The target is a bacterial ABM domain-containing protein. The site is a mostly helical surface that mixes charged and hydrophobic side chains, and the binder is a nanobody.

Target sequence: MYSRNVSFKLKAKSAAEFTKILEGEVIPLLRRQRGFDDAISFIAPERNEAVTISLWNKKEDAETYNQKTYPEILRALSRVIEGTPKVETFEVGNSTSHQIAASAVGC

Starting nanobody: QVQLQESGGGLVQAGGSLRLSCAASGNLSDLYYIGWYRQAPGKEREFVAAITSSGYTDYADSVKGRFTISRDNAKNTVYLQMNSLKPEDTAVYYCASLAYNYWGQGTQVTVSS

In silico complex, binder last:
């Protein structure tokens, strides 16, 4: 399982609209993507910052999303964000909400 | 407050075509993701098609290649062109904006064999 962690700088006083665009456009698009598992957003309105984490069943699915659909997501968010968001990818090591192969770990 | 109103439903023979319209009483461009959903008798409401504020379109697998969603911001309207209709397309069709939980009243589509 793979994660995409995206860090945003928000325009001033845009946190509420950012959240509305996530709920109204971004999340419906994500739910229809191949291999999409789950997403969570974190908002720091006092710092005009947000982080989104999306979880994907396979690395290939996350890469296809990045190439084909993520540009549409950026377009939808363009009026509430500043600059280019930072994207980082990770393998999921441990999760309390998902059964990861690490549940067979010999700790 | 935005109201959505569907029109263009009716009875059509299999293989036929219909165009549904969804008129918005407010500014359509503020509604972001607009979708068509359908519900057949005794079944759950299911996704059909959607169009984003930027014009990106998404379709259920069962309608790809047969249905086309479009929007006309000048007329404040979203359209669903339905071609090659099948009896299994029979349902009440709803236009919706999920961000604001706005739903139309629905329009009946009936496809006879």
């Amino acid at each position: 399982m793979y994660s995409r962690n995206v860090s945003f700088k928000l325009k001033a006083k845009s946190a509420a609209e950012f959240t509305k665009i996530l709920e109204g456009e971004v999340i419906p698009l994500l739910r229809r993507q191949r291999g999409f598992d789950d997403a969570i957003s974190f908002i720091a309105p006092e710092r005009n910052e947000a982080v989104t984490i999306s979880l994907w069943n396979k690395k290939e699915d996350a890469e296809t999303y990045n190439q084909k659909t993520y540009p549409e997501i950026l377009r939808a968010l363009s009026r509430v964000i500043e600059g280019t968001p930072k994207v980082e990818t990770f393998e999921v090591g441990n999760s309390t909400s998902h059964q990861i192969a690490a549940s067979a770990v010999g700790c | 407050q935005v109201q959505l109103q569907e029109s263009g439903g009716g009875l059509v023979q299999a293989g036929g075509s219909l165009r549904l319209s969804c008129a918005a009483s407010g500014n359509l461009s503020d509604l972001y993701y607009i979708g068509w959903y359908r519900q057949a008798p005794g079944k759950e409401r299911e996704f059909v098609a959607a169009i984003t504020s930027s014009g990106y379109t998404d379709y259920a697998d069962s309608v790809k290649g047969r249905f086309t969603i479009s929007r006309d911001n000048a007329k404040n309207t979203v359209y669903l062109q339905m071609n090659s209709l099948k009896p299994e397309d029979t349902a009440v069709y709803y236009c919706a904006s999920l961000a604001y939980n706005y739903w139309g009243q629905g329009t009946q589509v009936t496809v006879s064999s």

Every structure and binding effect here comes from computation, not experiment. Numbering runs sequentially along each chain, without an antibody scheme. Each round mutates the parent sequence, meaning the best nanobody so far, and is compared with it. The starting design cannot be placed reliably on the target.

## Round 1

Is it true that Tyr33→Arg in CDR1 would leave binding unaffected?

Prediction: No, binding would drop. A flexible cation replaces an aromatic ring, but neither version docks convincingly, so contacts cannot say why.

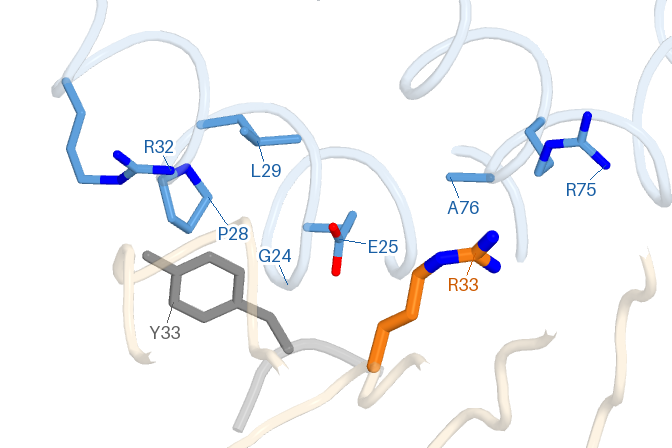
Tyr33→Arg (old side chain gray, new orange) with target residues in blue, including Gly24, Glu25, Pro28 and Leu29. Only one of the repeated predictions is pictured each time, with dashes for its possible hydrogen bonds; a bond that most other predictions lack is treated as absent in the text.

## Round 2

How would Tyr33→Phe change the interaction?

Prediction: It would weaken it. Only the hydroxyl is removed, so that group may be useful, although the pose remains uncertain.

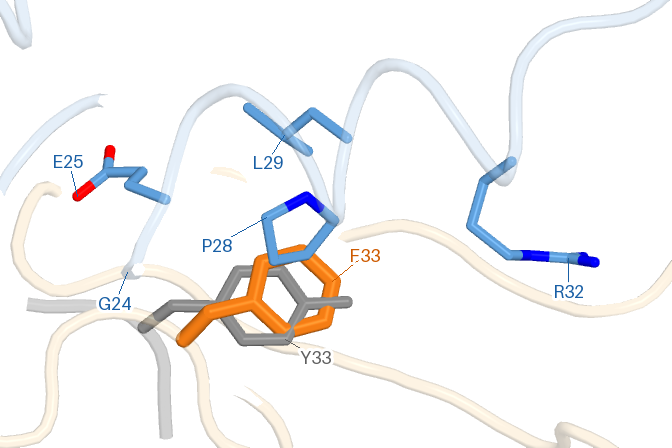
Tyr33→Phe with target Gly24, Glu25, Pro28, Leu29 and Arg32.

## Round 3

Do Ser53→Tyr and Asp58→Trp in CDR2 make this nanobody a weaker binder?

Prediction: Yes, weaker. Two small polar residues become bulky aromatics, with no dependable pose to show which matters.

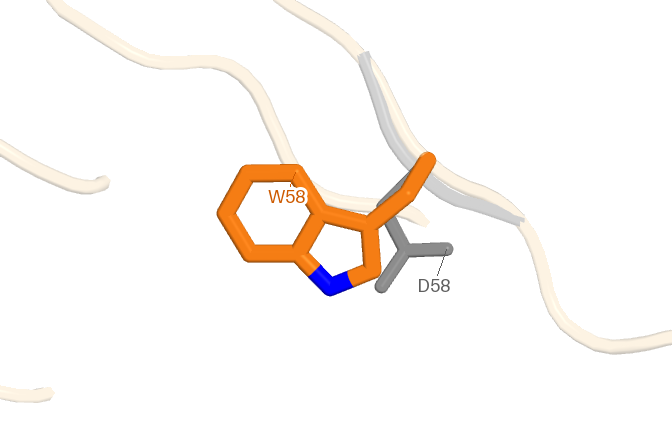
Asp58→Trp, old binder overlaid on the new pose, with no target residue close enough to draw.

## Round 4

Does the variant with Tyr33→Val in CDR1 and Tyr56→Glu in CDR2 hold the target more tightly?

Prediction: Seemingly not; its grip loosens. Both rings disappear, but the uncertain placement leaves the cause open.

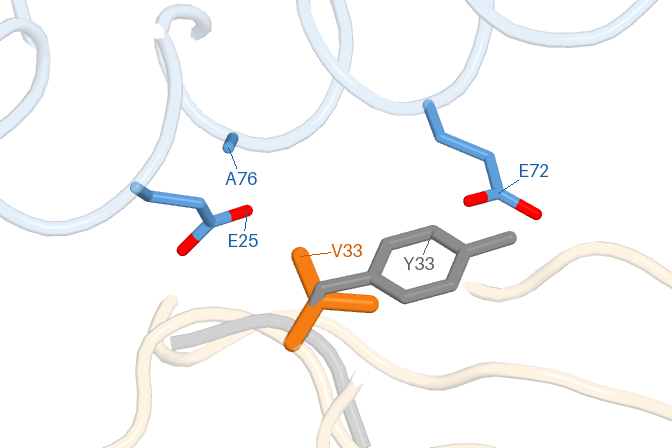
Tyr33→Val, old binder overlaid on the new pose, with target Glu25, Glu72 and Ala76.

## Round 5

Do Ser53→Arg and Asp58→Glu give better affinity than the parent sequence has?

Prediction: No, poorer affinity. CDR2 gains a positive charge and a longer acid, still without a settled pose to explain the loss.

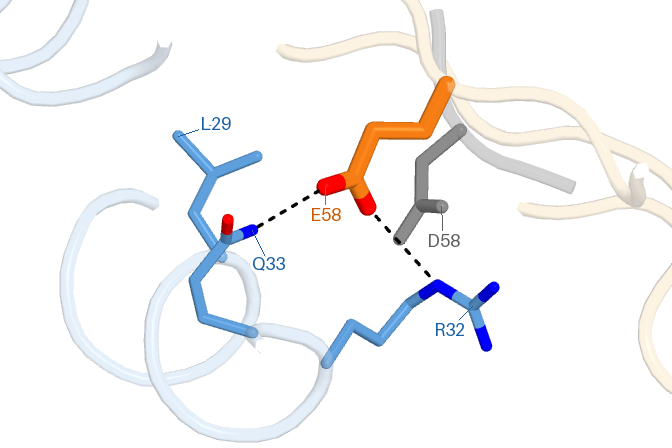
Asp58→Glu with target Leu29, Arg32 and Gln33.

## Round 6

Is it true that Tyr32→Phe in CDR1 with Ser54→Arg in CDR2 would leave binding unaffected?

Prediction: No, binding would drop. One removes a hydroxyl and the other adds a long cation; no reliable contacts separate their effects.

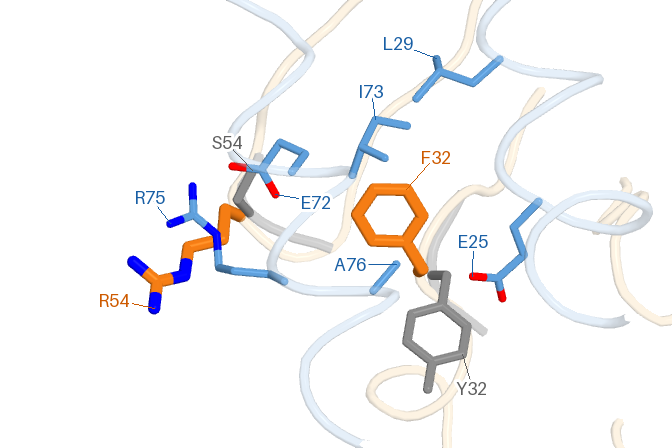
Tyr32→Phe and Ser54→Arg, old binder overlaid on the new pose, with target residues including Glu25, Glu72 and Arg75.

## Round 7

How would Tyr59→Asp in CDR2 change the interaction?

Prediction: It would strengthen it. A credible pose emerges, with Asp59 just grazing target Arg32 while the nanobody's Asp58 forms a salt bridge to that arginine. Extra negative charge nearby may help, though so faint a contact hardly explains the gain. Asp59 joins the parent sequence.

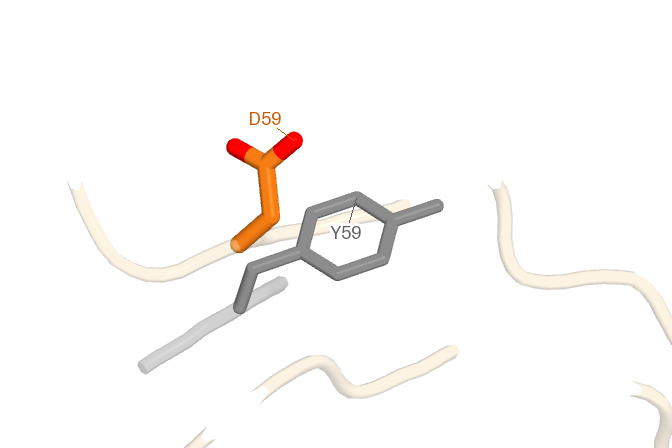
Tyr59→Asp, with no target residue close enough to draw.

## Round 8

Does Asp58→Ser make this nanobody a weaker binder?

Prediction: Yes, much weaker. Short, neutral serine cannot reproduce the salt bridge to target Arg32, and the pose becomes unreliable. That charge pair probably anchors CDR2.

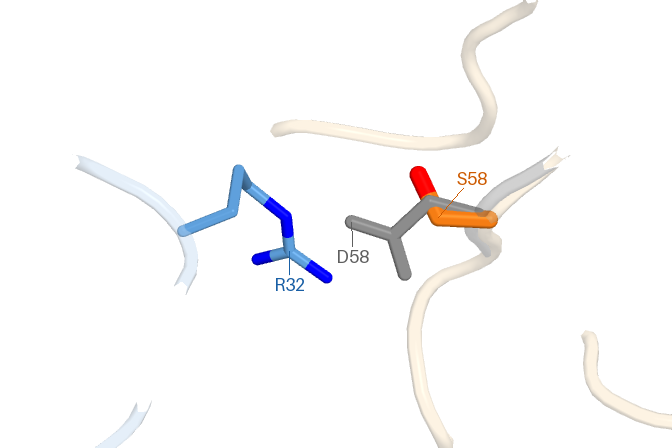
Asp58→Ser, overlaid on the parent's pose, with target Arg32.

## Round 9

Does the variant with Ser54→Asp and Tyr56→Glu hold the target more tightly?

Prediction: Seemingly not; its grip loosens greatly. In the parent, Ser54 hydrogen-bonds to target Arg75, and Tyr56 rests against target Leu29 and Glu72. The variant has no clear placement. Lost ring packing or repulsion from Glu72 could be responsible, but neither mutation is tested alone.

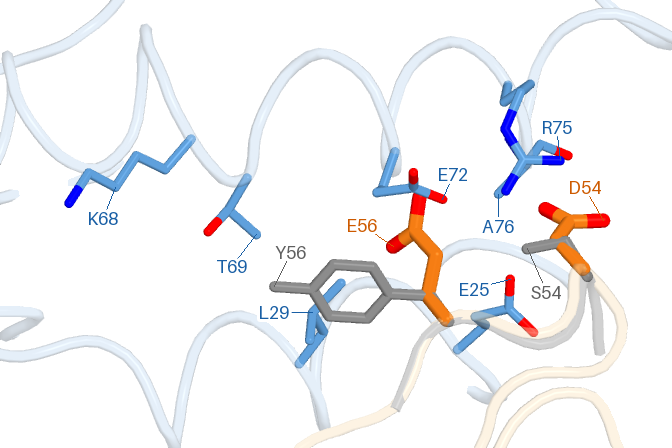
Tyr56→Glu and Ser54→Asp, overlaid on the parent's pose, with target residues including Leu29, Glu72 and Arg75.

## Round 10

Does Tyr100→Arg in CDR3 give better affinity than the parent sequence has?

Prediction: No, far poorer affinity. Tyr100 has no consistent target contact, yet arginine unsettles the pose. Lost contacts do not explain this; a positive charge near target Lys20 may be unfavorable.

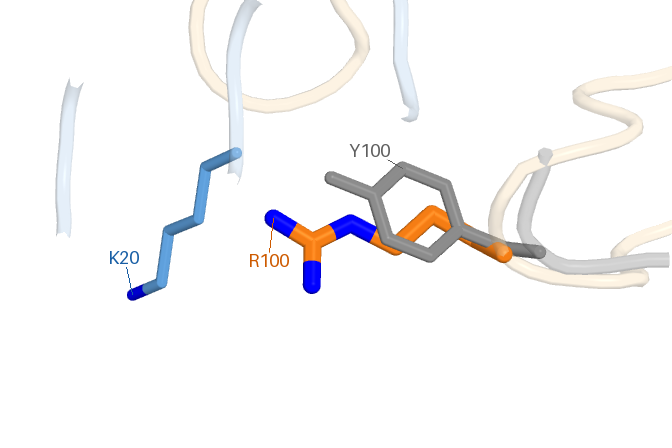
Tyr100→Arg with target Lys20.

## Round 11

Is it true that Thr52→Asn in CDR2 would leave binding unaffected?

Prediction: No, binding would drop sharply. Thr52 sits against target Glu25, whereas the asparagine variant finds no dependable pose. Threonine's compact, methyl-bearing branch may fit where a longer amide cannot.

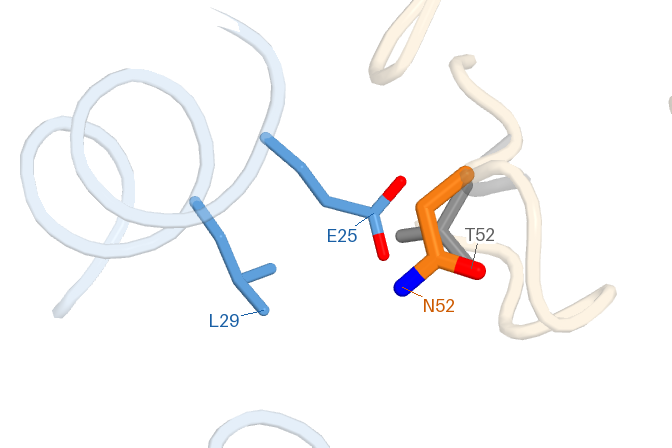
Thr52→Asn, overlaid on the parent's pose, with target Glu25 and Leu29.

## Round 12

How would Asp59→Phe change the interaction?

Prediction: It would weaken it. The light touch on target Arg32 gives way to an uncertain pose, as with the original tyrosine. This position seems to prefer a small acid to a ring.

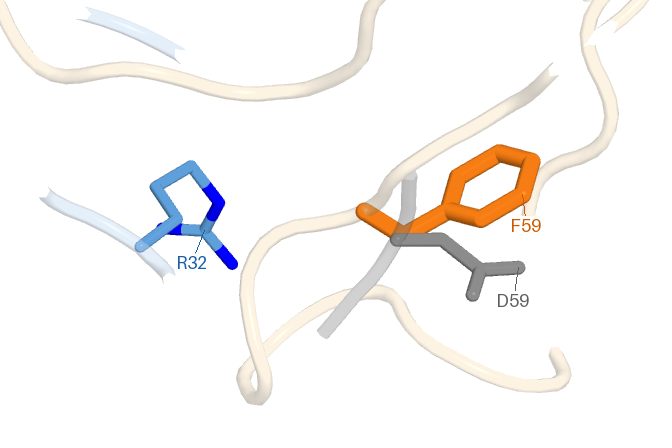
Asp59→Phe with target Arg32.

## Round 13

Does Tyr56→His make this nanobody a weaker binder?

Prediction: Yes, much weaker. The variant no longer docks convincingly. Histidine's smaller, more polar ring probably cannot cover target Leu29 and Glu72 as tyrosine does.

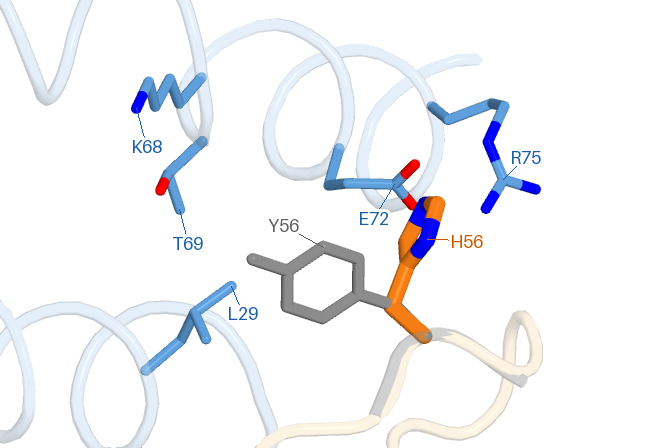
Tyr56→His, overlaid on the parent's pose, with target Leu29, Lys68, Thr69, Glu72 and Arg75.

## Round 14

Does the variant with Tyr32→Phe and Tyr100→Trp hold the target more tightly?

Prediction: Seemingly yes. Phe32 keeps tyrosine's contacts with target Ile21, Gly24 and Glu25 and adds Lys20. Trp100 reaches target Glu23 and Gly24, where Tyr100 made no lasting contact. Glycine leaves the helix surface open, which plausibly suits broad rings. Both mutations carry forward, and neither can be credited alone.

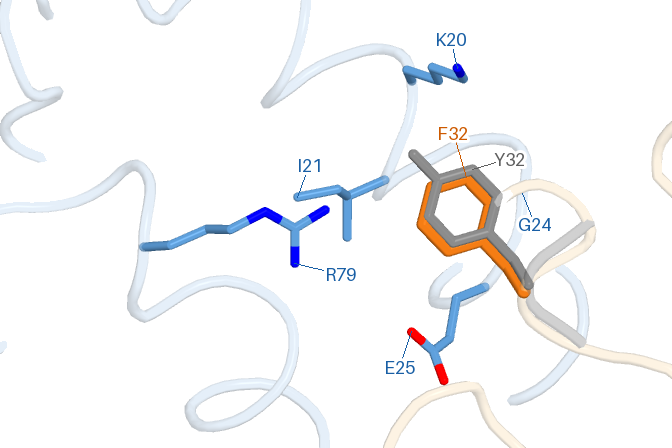
Tyr32→Phe with target Lys20, Ile21, Gly24, Glu25 and Arg79.

## Round 15

Does Phe32→Leu give better affinity than the parent sequence has?

Prediction: No, far poorer affinity. Phe32 lies along target Lys20, Ile21, Gly24 and Glu25; with leucine, the placement becomes doubtful. Hydrophobicity alone seems insufficient, since both tyrosine and phenylalanine offer a flat face that leucine lacks.

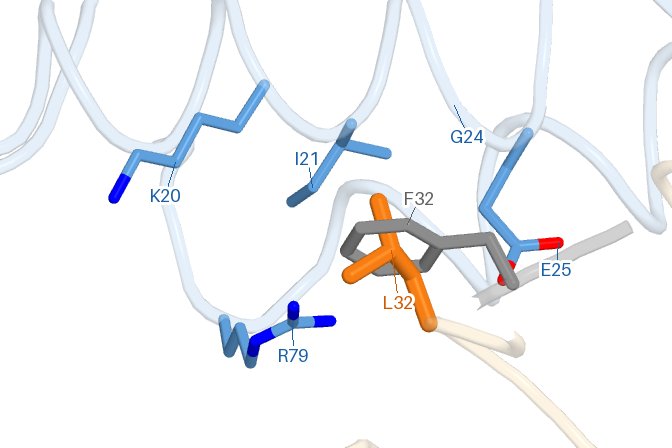
Phe32→Leu with target Lys20, Ile21, Gly24, Glu25 and Arg79.

## Round 16

Is it true that Leu98→Ile in CDR3 would leave binding unaffected?

Prediction: No, binding would rise substantially. Leu98 makes no stable target contact, but Ile98 nestles against target Pro28. Branching closer to the backbone probably positions the same nonpolar bulk against the proline ring. Ile98 joins the parent sequence.

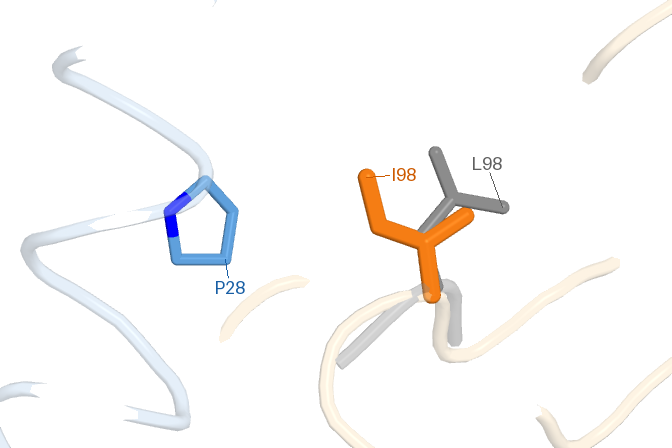
Leu98→Ile with target Pro28.

## Round 17

How would Asp59→Tyr together with Ala99→Ser in CDR3 change the interaction?

Prediction: It would weaken it greatly. Tyr59 skims target Arg32 just as aspartate does. Ser99 keeps alanine's contact with target Gly24 and adds a hydrogen bond to the backbone of target Glu23, but Ile98 loses touch with target Pro28. The new bond may come at the cost of CDR3 packing, though the lost charge at position 59 could also contribute. Neither mutation is kept.

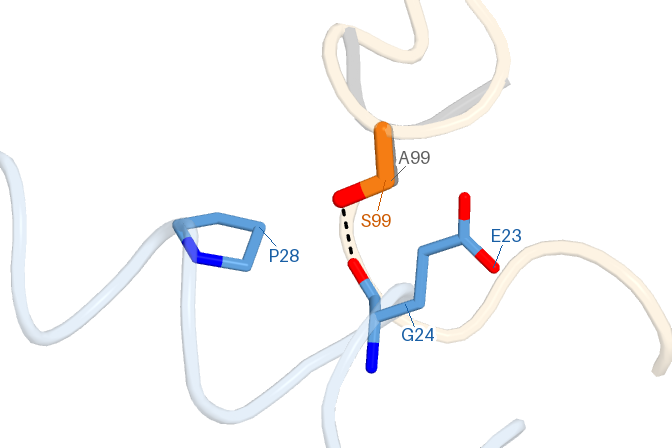
Ala99→Ser with target Glu23, Gly24 and Pro28.

## What the target wants

The best design comes from round 16 and carries Tyr32→Phe, Tyr59→Asp, Leu98→Ile and Tyr100→Trp. It is predicted to bind far better than the start, with moderate confidence in the modelled interface.

Final nanobody: QVQLQESGGGLVQAGGSLRLSCAASGNLSDLFYIGWYRQAPGKEREFVAAITSSGYTDDADSVKGRFTISRDNAKNTVYLQMNSLKPEDTAVYYCASIAWNYWGQGTQVTVSS

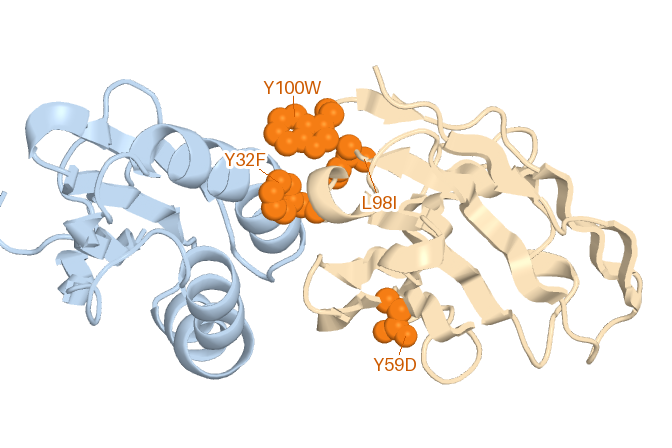
The final complex, target pale blue and binder pale orange, with side chains that differ from the start as orange spheres.

The predictions favor aromatic and nonpolar cover of the target helix around Gly24. The nanobody's Phe32 and Trp100 both reach target Lys20 and Gly24, small Ala99 also meets Gly24, and branched Ile98 contacts target Pro28. Tyr33 lies against target Pro28 and Leu29, while backbone hydrogen bonds link it to Gly24 and Glu25.

In CDR2, they favor compact Thr52 against target Glu25 and Leu29, with Ser53 hydrogen-bonding to Glu25. Tyr56 covers target Leu29 and Glu72 and hydrogen-bonds to Thr69. Asp58 supplies the salt bridge to target Arg32, which framework Phe47 also contacts, and a second aspartate is preferred at nanobody position 59.

On the nanobody, the predictions argue against removing the acid at 58, replacing tyrosine at 33 or 56, or placing leucine at 32, asparagine at 52, a ring at 59 or arginine at 100.